# Nanobody mutations against a DUF7024 domain-containing protein from *Pseudomonas syringae*

Target sequence: MIKASGLSHPESWGAWSDRGDIVFRFAKPLPSKFQLVLTAKAFGPNVDKPFEVLVGHRSYPVKLTADNASYTLDIVNVDSADVLTIKVPLPTSPKQLGMSKDDRTLGIGLDQLEIRKVE

Starting nanobody, numbered sequentially along the chain: DVQLVESGGGLVQPGGSLRLSCAASGRTLRDRPTGWFRQAPGKAREFVVAIEHLVTFSDAVSLEGRFTISRDNAKNTVYLQINSLRPEDTAVYYCASDVSSLDFGSYDEEDYDYWGQGTLVTVSS

This is the structural model for those sequences.
């Protein structure tokens, strides 16, 4: 069973991050090599800021646009880590931006996370 | 009683596309691991793809990204989209759910509790 934290309530398209980081904890170590396909959009001031995907001791930067799009990262998990973290650079609420009453501190709208095992 | 019913199989031409459906009853699939396996004639059943939460799992080498899993929670249904069909994709496709022990992209069929009866996909040569 995957345990996830840092996601808001599910919507039809996925979920927004709520607070800083999204953390996925897996019951088994992630594959030793895999492609991660991140389908997501950035919120507000996070557009064109580096998000970081953390697996073990390795960090993989990715910049997202405001549009929902797919990004592929080639990940090597030499530490047999069972946690994948998406670090959000600037958690910010729509309320802080004067856009609405929504006070969740958003960063990334996550549609899908695909793990394509290579080895 | 939990039931998984696959549909959407049939005869297709090489290079075509097909969408298989796995409708569940007696259990909600929303947050449960659900996957697709296939068995070609004379071969062992093999893992294709699985989904749990917003995370999907596949073998990048064997499938070359041609297989996409998705879920419609309102219909309690999981789908398998197969693109660029090839004769070697000919198989009975099985839907499976509820990995009993481990939930990271379980590639082992022994980890799945419930199985459908399968739907045949034939790709003409």

All structures and binding outcomes were computed from predicted interfaces, and none was measured.

## Design 1: V55H/S58R/L102E/F104H

According to the prediction, V55H/S58R/L102E/F104H made the starting nanobody far worse at holding the target. The variant could not be placed reliably. Val55 in CDR2 had rested against target Ile2, Phe24, Leu113 and Ile115, and Phe104 in CDR3 against target Phe26 and Ile115. Polar histidines may have suited this hydrophobic surface poorly, though neither was tested alone.

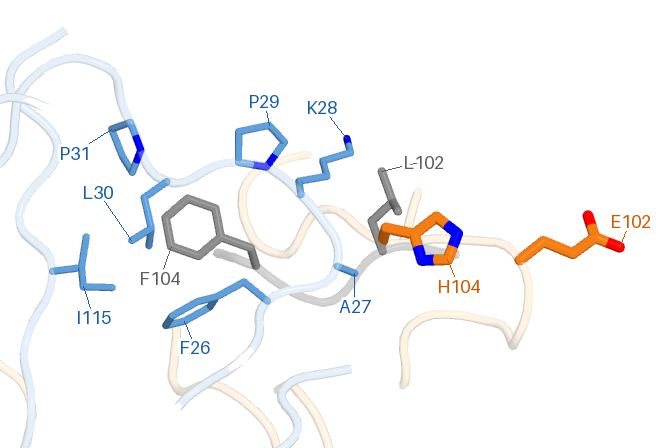
F104H and L102E laid onto the earlier pose near target Phe26, Lys28 and Ile115, with old side chains gray, new ones orange and target residues blue. Dashes in these pictures mark polar contacts in a single prediction; the text follows the consensus of the predictions, so the two can differ.

## Design 2: L54F/S58N

For L54F/S58N, predicted affinity was lower than for the current lead, still the starting sequence. In CDR2, Phe54 gave up the leucine's contact with target Leu110 for Leu7, Gly14 and Ala15, perhaps a poorer fit for the larger ring. Asn58 added a hydrogen bond to target Glu114, and both positions kept their backbone bonds.

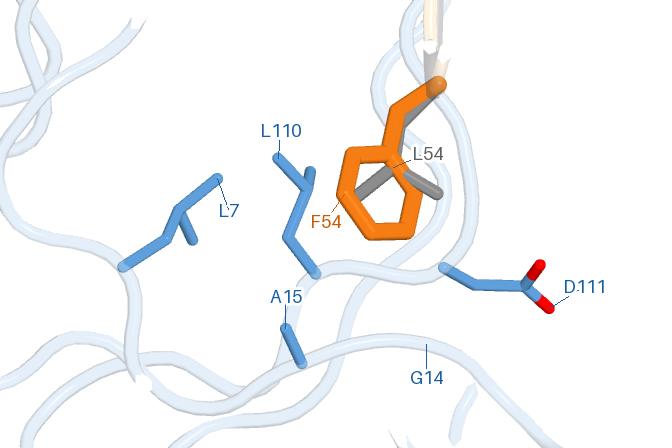
L54F with target Leu7, Gly14, Ala15 and Leu110.

## Design 3: T56I/G105T

With T56I/G105T, the nanobody was expected to bind more strongly, and this became the current lead. Ile56 lost the threonine's hydrogen bond to target Gln112 but lay against Glu114, retaining the backbone bonds to Leu113 and Ile115. Its β-branched side chain plausibly suited this strand-like pairing. In CDR3, Thr105 reached target Lys28 where glycine had made no lasting contact, so either mutation could have helped.

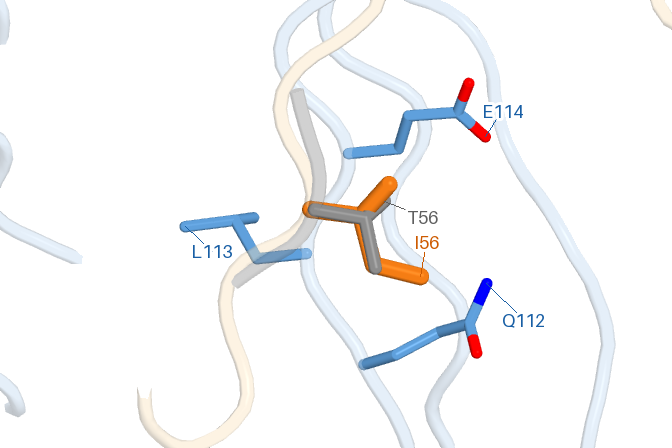
T56I with target Gln112, Leu113 and Glu114.

## Design 4: D31G/I56L/L102I/F104D

The model rated D31G/I56L/L102I/F104D far worse at holding the target. Leu56 kept the backbone pairing, Asp104 bonded to the backbone of target Ala27, and CDR1 residue Pro33 lost target Met1. The other replaced residues, Phe104 included, had only grazed the target in this lead, so the contacts did not explain so large a decline.

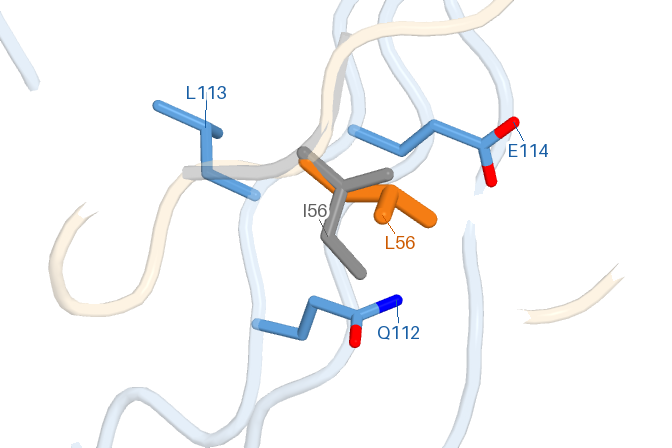
I56L with target Gln112, Leu113 and Glu114.

## Design 5: I56E/L102Y

Variant I56E/L102Y had much lower predicted affinity than the current lead. Glu56 hydrogen-bonded to target Gln112 but brought a negative charge beside target Glu114, a likely source of repulsion. Tyr102 stayed peripheral, and Pro33 again parted from target Met1.

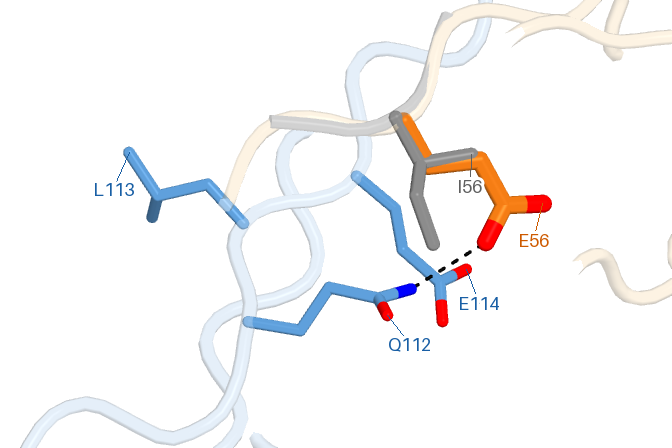
I56E with target Gln112 and Glu114.

## Design 6: R30K/S58F

Carrying R30K/S58F, the nanobody was predicted to bind far less strongly. Ser58 in the current lead hydrogen-bonded to target Glu114; Phe58 lay against Glu114 and Arg116 but could not supply that bond. A hydrophobic ring probably suited these charged neighbours poorly. Lys30 lost only a faint contact with target Pro10.

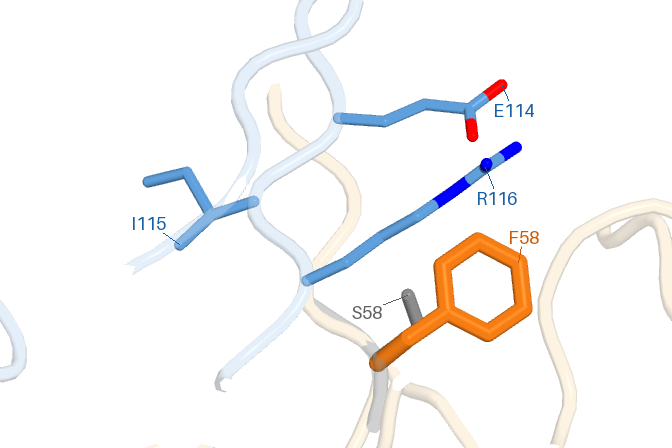
S58F with target Glu114 and Arg116.

## Design 7: S101Y/Y107R

In the prediction, S101Y/Y107R weakened the hold on the target. Tyr107 in CDR3 had rested against target Lys117, and arginine kept the contact while bringing like charges together, a plausible cost. Tyr101 made no persistent contact, and a new contact between Asp103 and target Lys28 did not compensate.

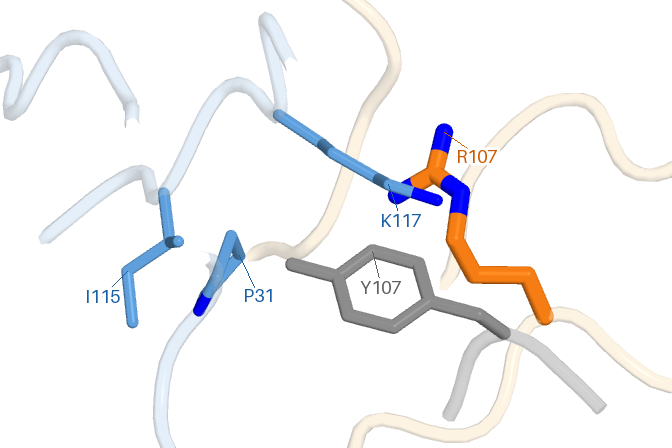
Y107R with target Pro31, Ile115 and Lys117.

## Design 8: I56E/Y107H

Computed affinity for I56E/Y107H fell far below that of the current lead. Glu56 again sat close to target Glu114, strengthening the case for repulsion. His107 left target Lys117, and framework residue Ala60 lost its backbone bond to that lysine. These changes apparently outweighed new bonds from Ser100 to target Met1 and from Asp103 to target Lys28.

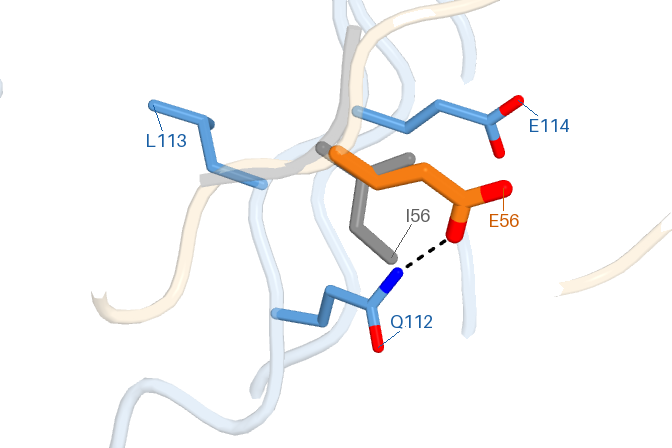
I56E beside target Gln112, Leu113 and Glu114.

## Design 9: S58Y/D103Q

The S58Y/D103Q nanobody was expected to bind less strongly. Like phenylalanine, Tyr58 traded the hydrogen bond to target Glu114 for contact with Glu114 and Arg116. Nearby Ala60 detached from target Arg116 and Lys117, suggesting that the ring disturbed the end of the paired strand. Gln103 remained marginal to the interface.

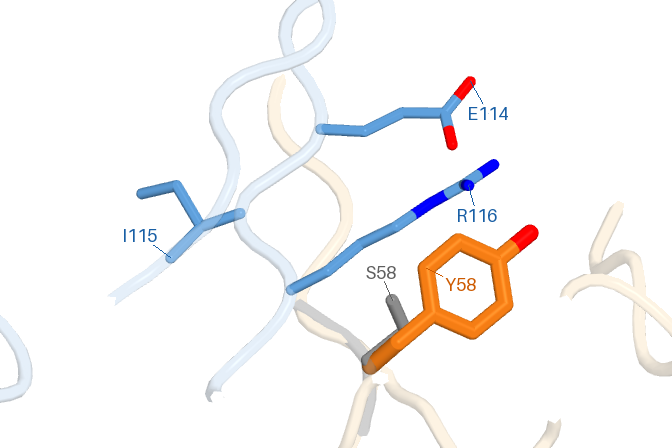
S58Y with target Glu114 and Arg116.

## Design 10: P33L/E52L/L54G/Y107F

As modelled, P33L/E52L/L54G/Y107F left the nanobody far worse at holding the target. Leu33 and Leu52 both lost target Met1, and Leu52 could not reproduce the glutamate's hydrogen bond to the backbone of target Ile2. Flexible Gly54 lost both target Leu110 and the backbone bond to Leu113, probably fraying the pairing. Phe107 retained target Lys117 and added Pro31.

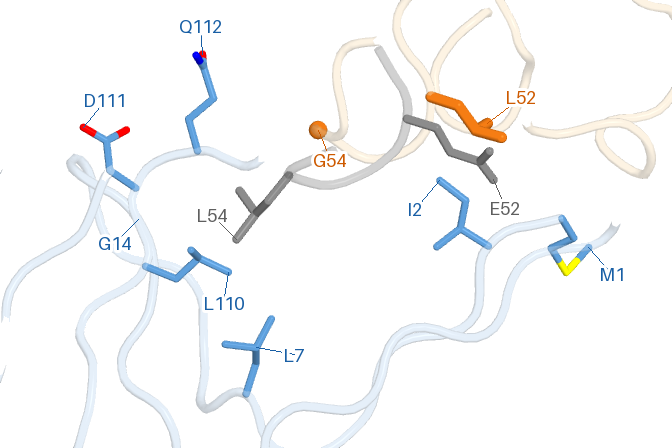
L54G and E52L with target Met1, Ile2 and Leu110.

## Design 11: E52D/S58T

For E52D/S58T, predicted affinity was lower than for the current lead. The shorter Asp52 still bonded to target Ile2 but no longer reached Met1. Thr58 preserved the serine's hydrogen bonds and made added contact with target Glu114, leaving the shortening at position 52 as the likelier cause.

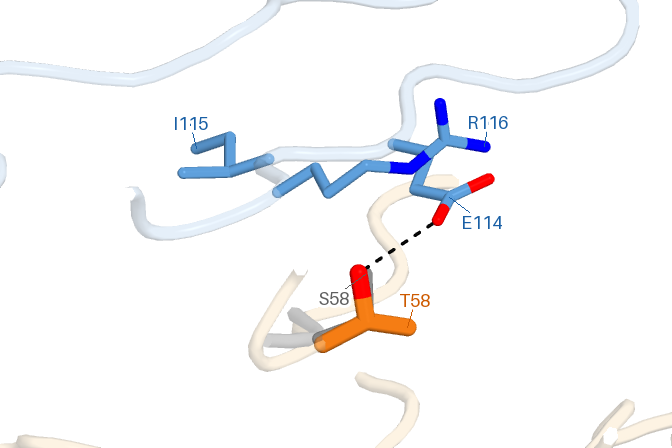
S58T with target Glu114, Ile115 and Arg116.

## Design 12: I56F/F57S/L102Q/T105I

With I56F/F57S/L102Q/T105I, binding was predicted to be far weaker. No dependable arrangement of the complex emerged. Phe57 had covered target Ile2, Phe26 and Ile115, a hydrophobic patch that serine could hardly fill, although the other mutations may have contributed.

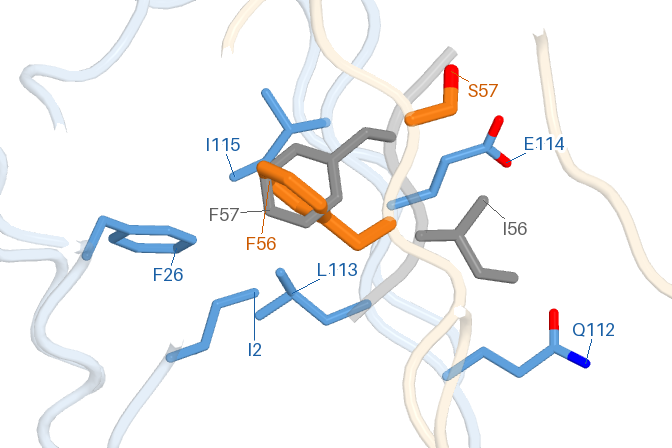
I56F and F57S with target Ile2, Phe26, Glu114 and Ile115.

## Design 13: D31I/D59K/D103E/Y107K

The prediction made D31I/D59K/D103E/Y107K far worse at holding the target. Lys107 replaced the tyrosine's contact with target Lys117 by a like-charge approach, and Ala60 lost its backbone bond there, consistent with a cost for positive charge at this site. Glu103 reached target Lys28, while Ile31 and Lys59 contributed little or no contact.

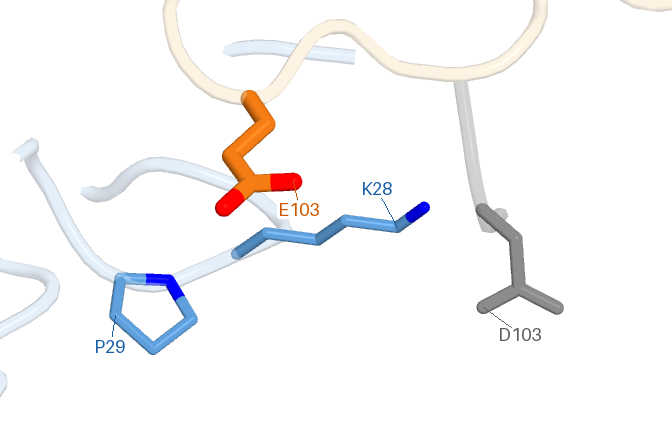
D103E near target Lys28 and Pro29, with the old binder laid onto the new pose.

## Design 14: H53W/S58T/S100D/D103L

Variant H53W/S58T/S100D/D103L had higher predicted affinity and became the current lead. Two marginal positions gained hydrophobic side chains and real contact: Trp53 spread over target Met1, Leu7, Pro10 and Ala15, and Leu103 lay along target Arg25, Phe26 and Ala27. Thr58 kept the bond to target Glu114, while Asp100 stayed out of contact.

The pose also shifted. Glu52 exchanged its contact with target Met1 and its bond to Ile2 for a salt bridge with Lys3, to which Ser101 also bonded. The added hydrophobic burial probably helped, but no mutation was isolated.

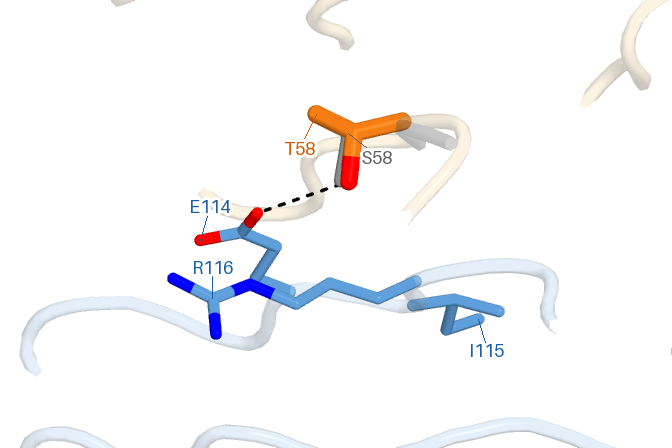
S58T beside target Glu114, Ile115 and Arg116.

## Design 15: V55I/F104N

Given V55I/F104N, the nanobody was expected to bind less strongly than the current lead. In the shifted pose, Phe104 had nestled among target Lys3, Ala4, Phe24 and Phe26, with backbone bonds to Arg25 and Ala27. Small, polar Asn104 lost those bonds and only brushed the surface. This probably outweighed the extended reach of Ile55 to target Phe26 and Ile115.

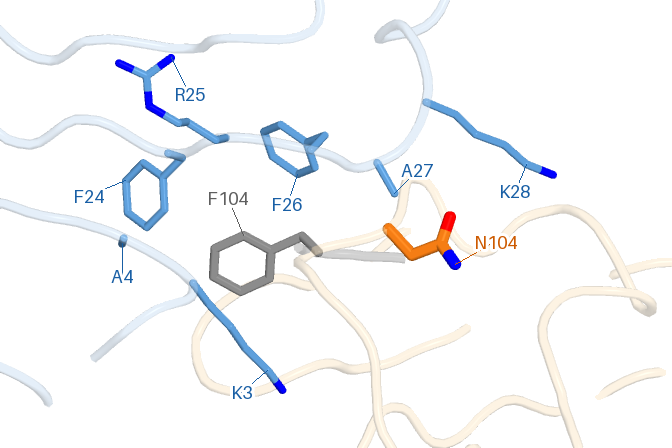
F104N with target Lys3, Phe24, Arg25, Phe26 and Ala27.

## Design 16: R32L/V55I

According to the prediction, R32L/V55I improved the hold on the target, and both mutations were kept. Where valine had met target Phe24 and Leu113, the larger Ile55 met Phe24 and Phe26. Position 32 in CDR1 made no lasting contact before or after, though an indirect effect remained possible, and nanobody Glu110 gained a salt bridge with target Lys28. This result further implicated F104N in the preceding decline.

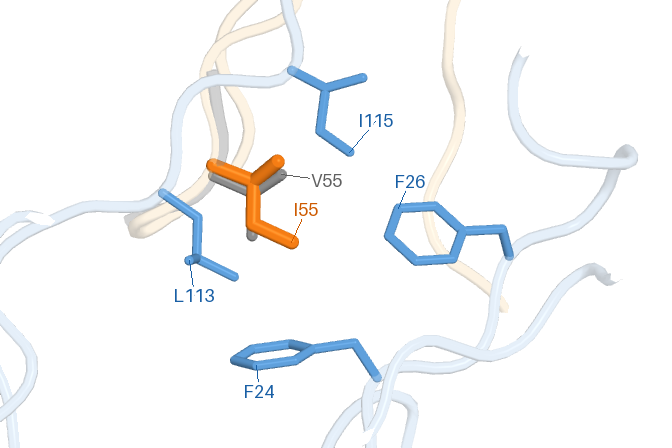
V55I with target Phe24, Phe26 and Leu113.

## What the predictions favored

Design 16 was the best overall, with a confidently modelled interface and far stronger predicted binding than the start. It carried R32L/H53W/V55I/T56I/S58T/S100D/D103L/G105T.

Final sequence: DVQLVESGGGLVQPGGSLRLSCAASGRTLRDLPTGWFRQAPGKAREFVVAIEWLIIFTDAVSLEGRFTISRDNAKNTVYLQINSLRPEDTAVYYCASDVDSLLFTSYDEEDYDYWGQGTLVTVSS

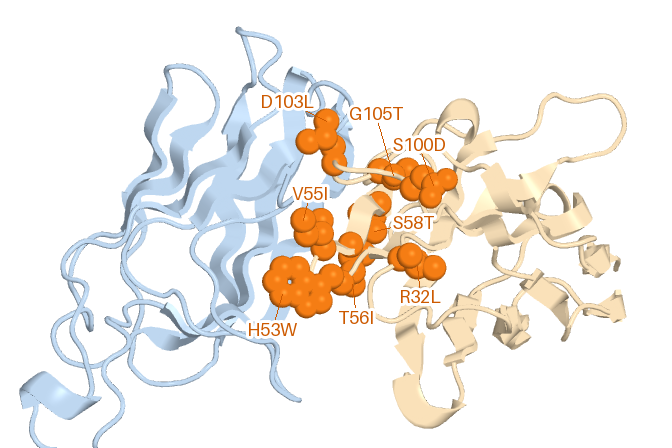
The final complex, with the target pale blue, the nanobody pale orange and side chains differing from the start as orange spheres.

The predictions favored backbone pairing of nanobody residues 54, 56, 58 and 60 with target Leu113, Ile115 and Lys117. Along this strand they preferred leucine at 54, isoleucine at 56 and a small hydroxyl side chain at 58 bonding to target Glu114. Hydrophobic Ile55, Phe57, Leu103 and Phe104 covered the patch around target Phe24 and Phe26, while Trp53 lay against target Leu7 and Pro10. Tyr107 supplied an uncharged ring beside target Lys117. Acidic residues served best opposite lysines: Glu52 at target Lys3, and Asp108, Glu110 and Asp111 at target Lys28.

Although mutations were always tested in combination, the predictions argued against negative charge at 56, positive charge at 107, aromatic rings at 58, glycine at 54 and polar replacements at 55, 57 or 104.